A tyrosine in a loop of the target, with a ring to pack against and a backbone to hydrogen-bond with, marks one edge of this binding site. The target is mitochondrial Cx9C motif-containing protein 4 from Hypocreomycetidae, or possibly one domain of it, and the binder is a 67-residue helical minibinder.

Target sequence: MDWRKGQKEDLKVNPPCHPRAFELTDCLTKNGYKEEKCQSVILSLYECCEAFYRSNGESAVSASCPKPDLLRLKLMRLREESCEPASTN

Starting binder: PFFSKEEKVFLALVALAVRQARSKSELRLVRRNAYEIDGPVLERARRNLDKSDLPPEVKRALRIVFQ

Here is the predicted structure of the unmutated complex.
């Protein structure tokens, strides 16, 4: 899946992905720091961070992004816990 | 004058990671992660936390980091 000009612009700013991070802090402020109201924005940031590390290597640093090990943990949890398993009662 | 807009964004992200953490070992990882990214901003936050205009939720989370 190809992300377009918007994601490339996010990678070029200093620090990389900062516009996504700024949107997230704005969302948290507007929603009383209730993270569940901001999960799409959180995911958008973490996807930008994945693209950042893919383009620049896992030794790169951005103040807007968790380190790769923590990023992977957070993404795994977001995808598993924000989307309840399809289970039968 | 304690923090720029960009520094506040960084600190809010650290606070979010603290709130998401589910164990003490994860909190240690969050703390280490944050200091590796921008230790000087974290140290300034540690010194000035109570005087700053950071949101209360951010302050609570950062106090956990500074323990």
């Amino acid at each position: 899946m190809d992300w377009r000009k918007g994601q490339k612009e996010d990678l070029k700013v200093n620090p990389p992905c900062h516009p996504r991070a700024f949107e997230l802090t704005d969302c948290l402020t507007k929603n009383g720091y209730k993270e569940e109201k901001c999960q799409s924005v959180i995911l958008s940031l973490y996807e930008c961070c994945e693209a950042f590390y893919r383009s620049n290597g896992e030794s790169a640093v951005s103040a807007s992004c968790p380190k790769p090990d923590l990023l992977r943990l957070k993404l795994m949890r977001l995808r598993e816990e924000s989307c309840e398993p399809a289970s039968t009662n | 004058p304690f923090f720029s807009k960009e520094e506040k964004v960084f600190l809010a992200l650290v606070a979010l990671a603290v709130r998401q953490a589910r164990s003490k070992s994860e909190l240690r990882l969050v703390r280490r992660n944050a200091y590796e990214i921008d230790g000087p901003v974290l140290e300034r936050a540690r010194r000035n936390l109570d005087k700053s205009d950071l949101p209360p939720e951010v302050k609570r989370a950062l106090r956990i980091v500074f323990q």

However believable they seem, all structures and binding effects here are computed, not measured. Each mutant carries swaps in the binder and is compared with the reference, the best design so far.

## Mutant 1: positions 6 and 26

Q: What do E6R and E26P do to the starting design?

A: Predicted affinity falls sharply. In the reference, binder Glu6 lies against target His18, while binder Glu26 touches target Leu73 and forms a salt bridge with target Arg77. The mutant cannot be placed reliably. Proline removes that charge and may distort helix 2, although Arg6 could share the blame.

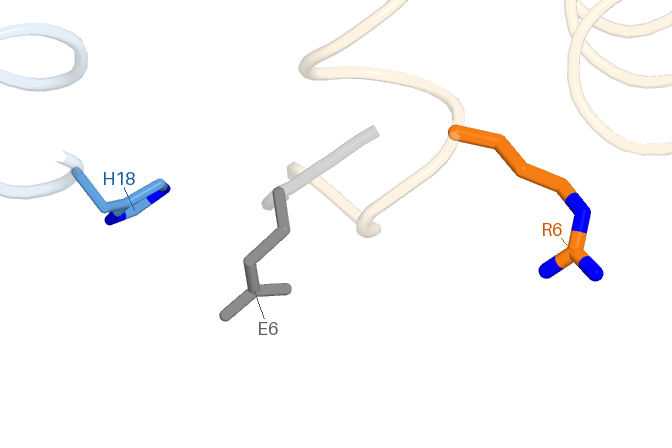
E6R beside target His18, with the mutant overlaid on the earlier pose, the old side chain gray, the new one orange and target residues blue. Here and below, any dashes link polar atoms that lie close in one sampled model; only those that persist from model to model count as bonds in the text.

## Mutant 2: positions 6 and 33

Q: How does E6K fare together with N33E?

A: The calculation favors the pair, and this mutant becomes the reference. Binder Lys6 keeps the contact with target His18, reaches target Pro15 and hydrogen-bonds to the backbone of target Asn14. Binder Glu33, in helix 2, stays against target Lys67, where a negative charge plausibly helps, although positions 30 and 33 lose touch with target Leu70. Either swap could supply the gain.

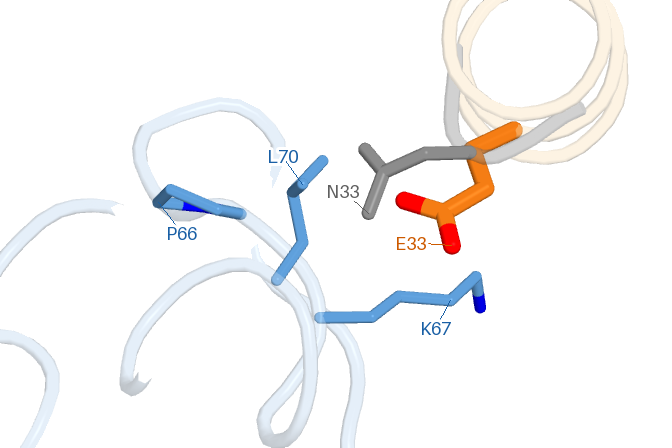
N33E with target Pro66, Lys67 and Leu70.

## Mutant 3: positions 17 and 19

Q: What follows from A17W and R19Q in helix 1?

A: Predicted affinity is about unchanged, so the reference stays. Binder Ala17 only grazes target Lys74, whereas tryptophan spreads across the target's Cys65, Pro66, Leu70 and Lys74. Binder Gln19 preserves arginine's hydrogen bond to the backbone of target Tyr33. The added contacts do not explain the flat result.

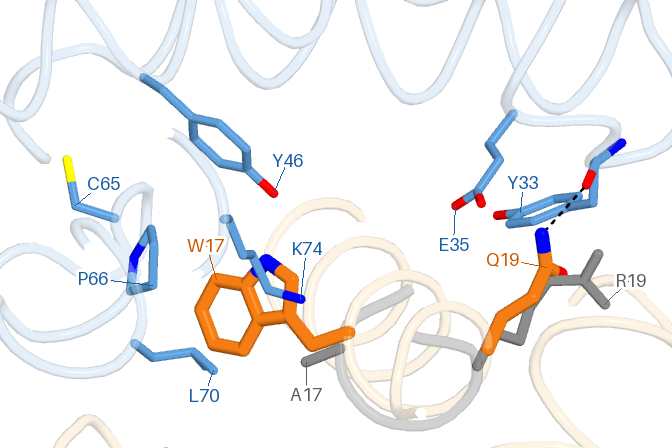
A17W and R19Q with target Tyr33, Glu35, Tyr46, Cys65, Pro66, Leu70 and Lys74.

## Mutant 4: positions 6 and 33

Q: Where do K6P and E33I leave the design?

A: It ranks far lower, with no dependable model of the complex. Proline cannot reproduce binder Lys6's hydrogen bond to target Asn14 and may disturb helix 1. Isoleucine offers no complementary charge to target Lys67. Both are plausible costs.

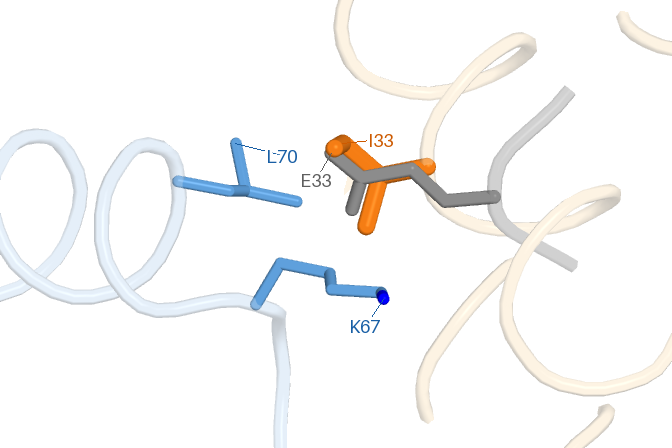
E33I with target Lys67 and Leu70.

## Mutant 5: positions 6 and 22

Q: What happens with K6M and R22S?

A: These swaps are expected to reduce affinity. Binder Met6 still rests on the target's Pro15 and His18 but lacks the amine that bonded to target Asn14. In the binder's loop, Ser22 replaces arginine's packing against target Arg77 with a hydrogen bond. Removing that close pair of like charges does not secure a net gain.

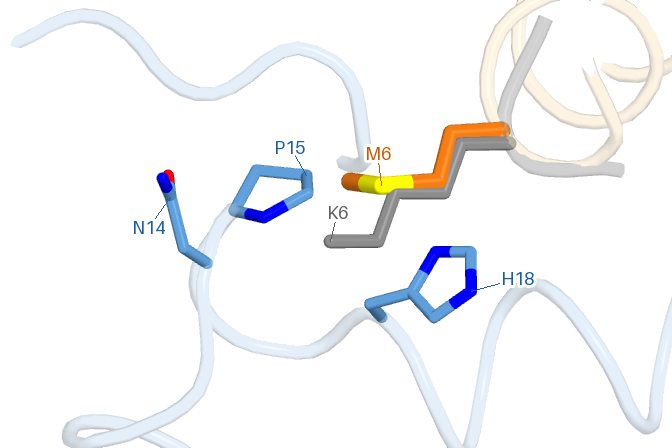
K6M with target Asn14, Pro15 and His18.

## Mutant 6: positions 6 and 55

Q: How do K6H and P55L compare with the reference?

A: They rank about level with it and are not kept. Binder His6 touches the target's Pro15 and His18 without bonding to target Asn14. Binder loop position 55 shifts its contact from target Tyr33 to target Thr29. Either the lost hydrogen bond matters little, or new packing, such as binder Leu16 on target Leu28, compensates.

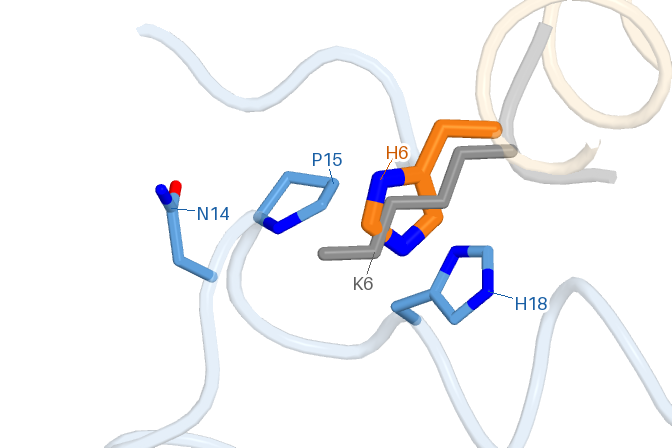
K6H with target Asn14, Pro15 and His18.

## Mutant 7: positions 9 and 19

Q: What comes of combining V9I with R19Q?

A: Predicted affinity rises, and both swaps enter the reference. Binder Ile9 covers the target's Ala21, Phe22 and Thr25 as valine did, but leaves target His18. Binder Gln19 holds the backbone of target Tyr33 and adds a hydrogen bond to target Glu35, so its amide may suit this polar spot. Since R19Q brought no net gain alongside A17W, the credit remains uncertain.

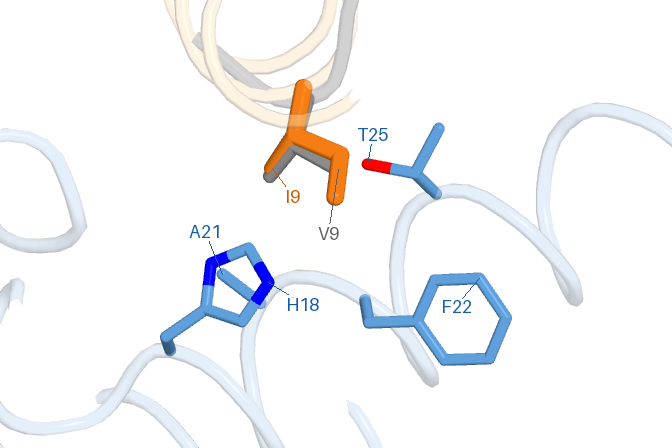
V9I with target His18, Ala21, Phe22 and Thr25.

## Mutant 8: positions 17 and 33

Q: What is the effect of A17L with E33D?

A: The calculation strongly disfavors them. Binder Leu17 reaches the target's Pro66 and Lys74, while binder Gln20 loses its hydrogen bond to that lysine. Binder Asp33 still touches target Lys67, but gives up glutamate's bond to its backbone and the contact with target Leu70. The charge is the same, so reach may matter at 33, or leucine may crowd Gln20.

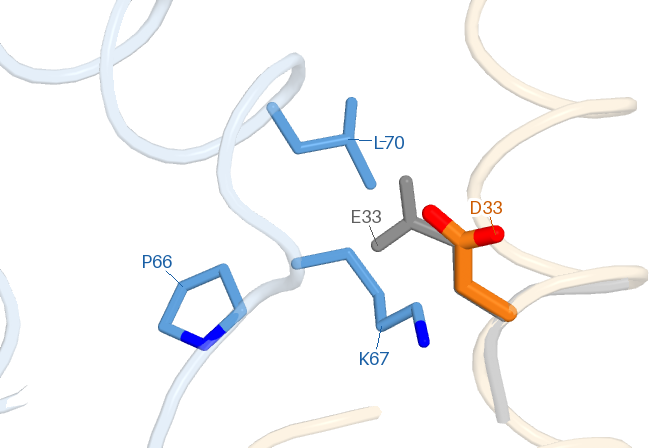
E33D with target Pro66, Lys67 and Leu70.

## Mutant 9: positions 5 and 22

Q: How does the binder respond to K5T and R22I?

A: It ranks lower. Binder Thr5 touches target Phe22, as lysine did. Binder Ile22 still meets target Arg77 but cannot form the salt bridge that arginine makes with target Glu81 in this reference. That is the clearest loss, though threonine's weak preference for helices could contribute.

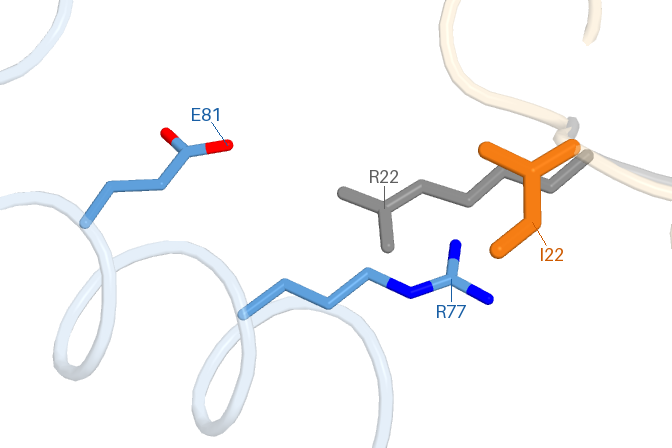
R22I with target Arg77 and Glu81.

## Mutant 10: positions 6 and 22

Q: What about K6S paired with R22E?

A: Predicted affinity drops. Binder Ser6 only brushes target His18 and no longer reaches the target's Asn14 or Pro15. Binder Glu22 trades the salt bridge with target Glu81 for one with target Arg77. Turning repulsion into attraction looks appealing, but any benefit appears outweighed by the contacts lost.

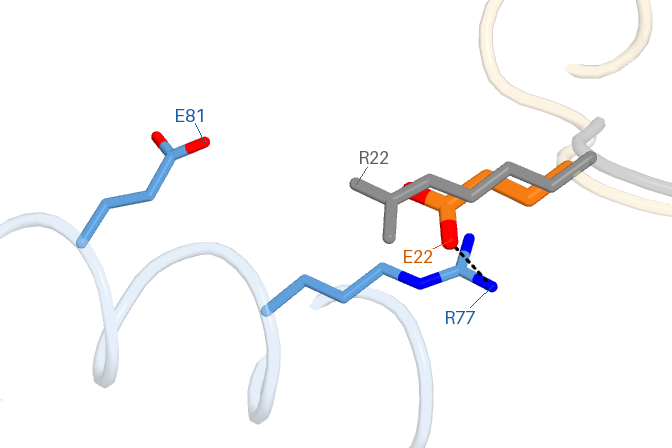
R22E with target Arg77 and Glu81.

## Mutant 11: positions 20 and 26

Q: How are Q20M and E26F received?

A: They are expected to reduce affinity greatly, and the binding arrangement becomes uncertain. In the reference, binder Gln20 hydrogen-bonds to target Lys74 and binder Glu26 pairs with target Arg77. Hydrophobic replacements may leave both positive groups without partners.

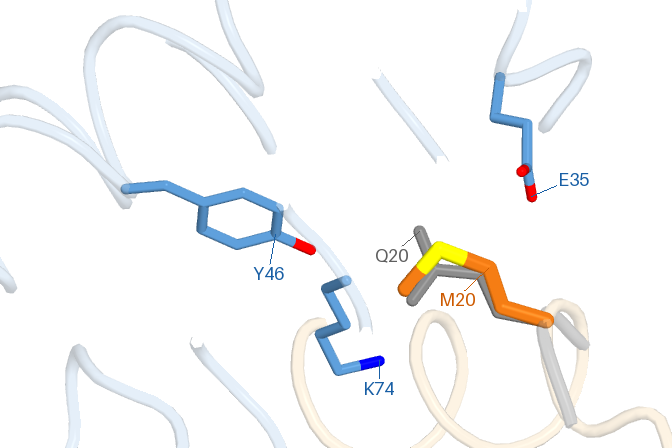
Q20M, overlaid on the earlier pose, with target Glu35, Tyr46 and Lys74.

## Mutant 12: positions 6 and 33

Q: What do K6E and E33N, both starting residues, do in this setting?

A: The mutant ranks lower. Binder Glu6 scarcely reaches target His18 and loses the target's Asn14 and Pro15. Binder Asn33 lies against the target's Lys67 and Leu70 but lacks glutamate's bond to the Lys67 backbone. This supports the Lys6 and Glu33 pair without separating their contributions.

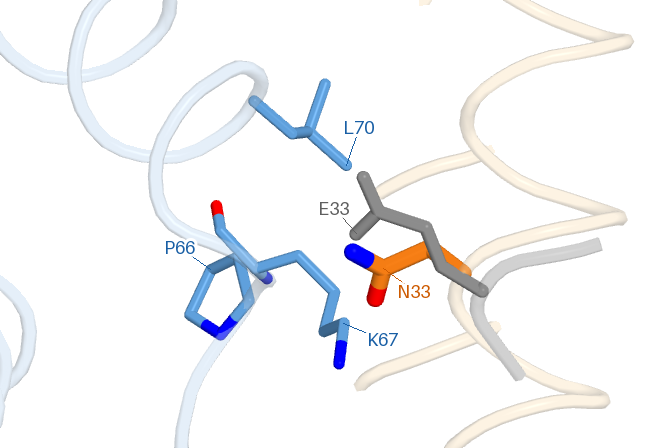
E33N with target Pro66, Lys67 and Leu70.

## Mutant 13: positions 13 and 30

Q: What results from L13T and V30T?

A: Predicted affinity falls steeply, and no credible complex emerges. In the reference, binder Leu13 sits against target Ser64, while binder Val30 hardly meets target Leu70. Threonine makes both positions more polar and shortens the side chain at 13, which may weaken the interface or the binder's own fold.

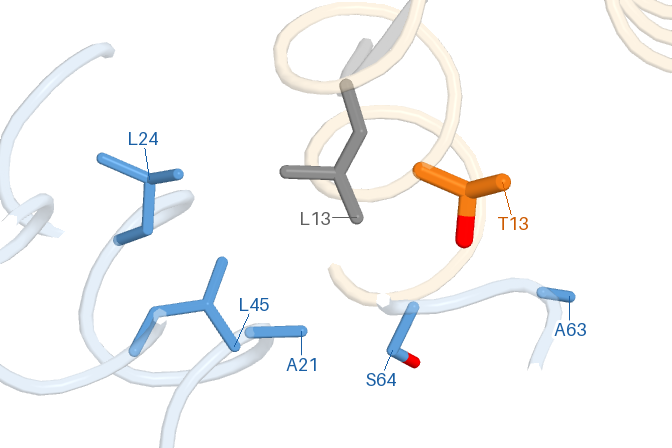
L13T with target Ala21, Leu24, Leu45, Ala63 and Ser64.

## Mutant 14: positions 9 and 12

Q: How does I9V with A12K turn out?

A: This combination is expected to enhance affinity and becomes the reference. Binder Val9 regains target His18 and releases target Thr25. Binder Lys12 keeps alanine's contact with that threonine, hydrogen-bonds to target Thr29 and makes a backbone hydrogen bond with target Tyr33. Binder Gln20 also gains a bond to target Glu35. Lysine's reach is a plausible explanation, but it is not tested alone.

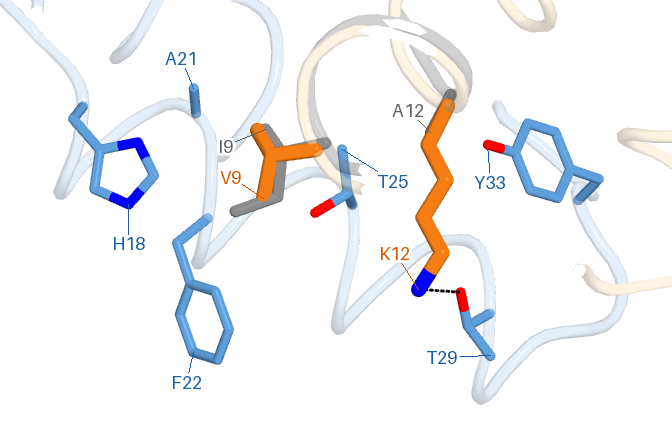
I9V and A12K with target His18, Ala21, Phe22, Thr25, Thr29 and Tyr33.

## Mutant 15: positions 10 and 19

Q: What do leucines do here, through F10L and Q19L?

A: The calculation disfavors them. Binder Leu10 retains little of phenylalanine's contact with target Ala63. Binder Leu19 leans on target Tyr33 but forfeits the hydrogen bonds to its backbone and to target Glu35. Binder Ile37 also slips off target Val61. Lost packing and lost polar bonds could both contribute.

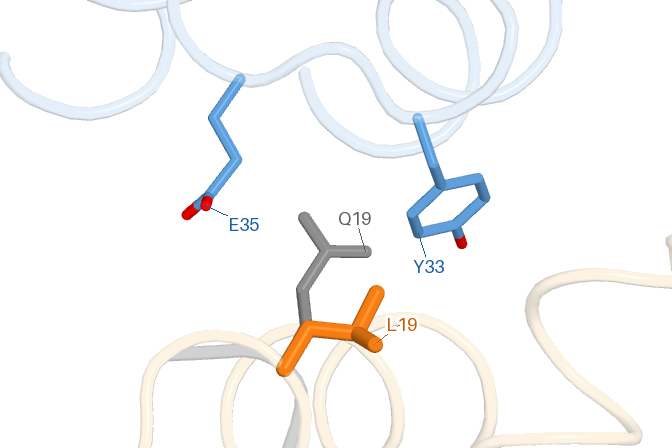
Q19L with target Tyr33 and Glu35.

## Mutant 16: positions 13 and 30

Q: Where does L13S with V30F rank?

A: It ranks far lower, and its position on the target is unresolved. Serine is probably too small to replace binder Leu13 against the target's Thr25 and Ser64, and phenylalanine at binder position 30 may crowd target Leu70. Both small polar replacements at 13 accompany large predicted losses, though position 30 changes each time.

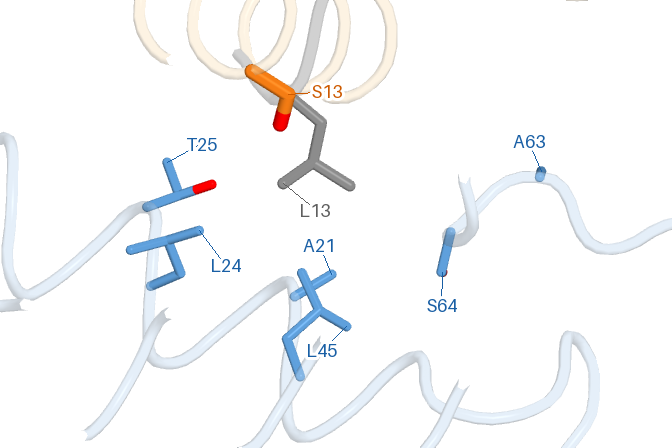
L13S with target Ala21, Leu24, Thr25, Leu45, Ala63 and Ser64.

## Mutant 17: positions 6 and 22

Q: What happens when K6R and R22K exchange one positive residue for another?

A: Predicted affinity declines. Binder Arg6 reproduces lysine's contacts with the target's Asn14, Pro15 and His18. Binder Lys22 stays against target Arg77 but misses target Glu81, and binder Gln20 loses its bond to target Glu35. The contacts point toward position 22, where positive charge alone may be insufficient.

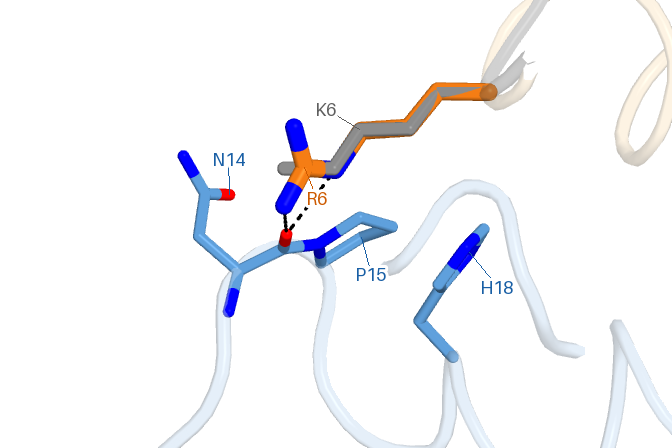
K6R with target Asn14, Pro15 and His18.

## Mutant 18: positions 9 and 57

Q: How does the calculation treat V9R and E57Y?

A: It disfavors them heavily and finds no trustworthy placement. Binder Val9 fits against the target's His18, Ala21 and Phe22, a largely nonpolar patch where a long, charged arginine probably sits poorly. In helix 4, a tyrosine might also disturb the fit of binder position 57 against the target's Gly32 and Tyr33.

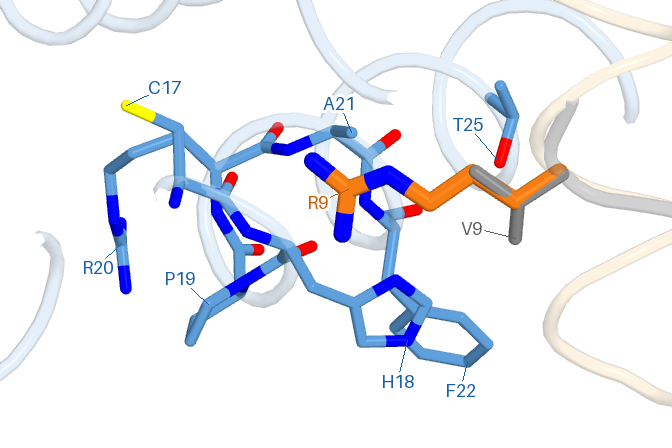
V9R, overlaid on the earlier pose, with target Cys17, His18, Pro19, Arg20, Ala21, Phe22 and Thr25.

## The resulting design

Mutant 14 is the best overall, ranking far above the start with a confidently predicted interface. It carries E6K, A12K, R19Q and N33E, with position 9 back to valine.

Final binder: PFFSKKEKVFLKLVALAVQQARSKSELRLVRREAYEIDGPVLERARRNLDKSDLPPEVKRALRIVFQ

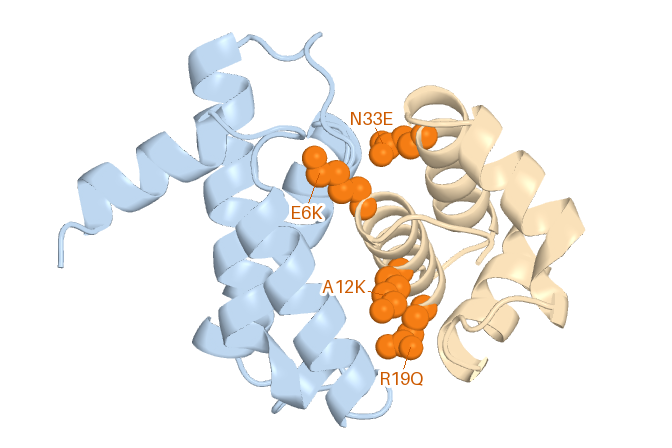
The final complex, with the target pale blue, the binder pale orange and side chains that differ from the start as orange spheres.

## What this target wants

Because every mutant changes two positions, these preferences are inferences. Along binder helix 1, the predictions favor a nonpolar strip: valine or isoleucine at 9 against the target's Ala21 and Phe22, Phe10 on target Ala63, and Leu13 on the target's Thr25 and Ser64. Binder Leu16, never varied, extends it to target Leu28.

Around that strip, they favor polar side chains with enough reach: binder Lys6 toward the backbone of target Asn14, Lys12 toward target Thr29, Gln19 toward the target's Tyr33 and Glu35, and Gln20 toward the target's Glu35 and Lys74. Further along, they favor binder Arg22 near target Glu81, and glutamates at 26 and 33 facing the target's Arg77 and Lys67.

The predictions argue against prolines within these helices, small polar residues at 13, arginine at 9, a shorter acid at 33, and hydrophobic replacements for the polar contacts at 19, 20, 22, 26 and 33. Extra bulk at 17 shows no predicted benefit in the pairings tried.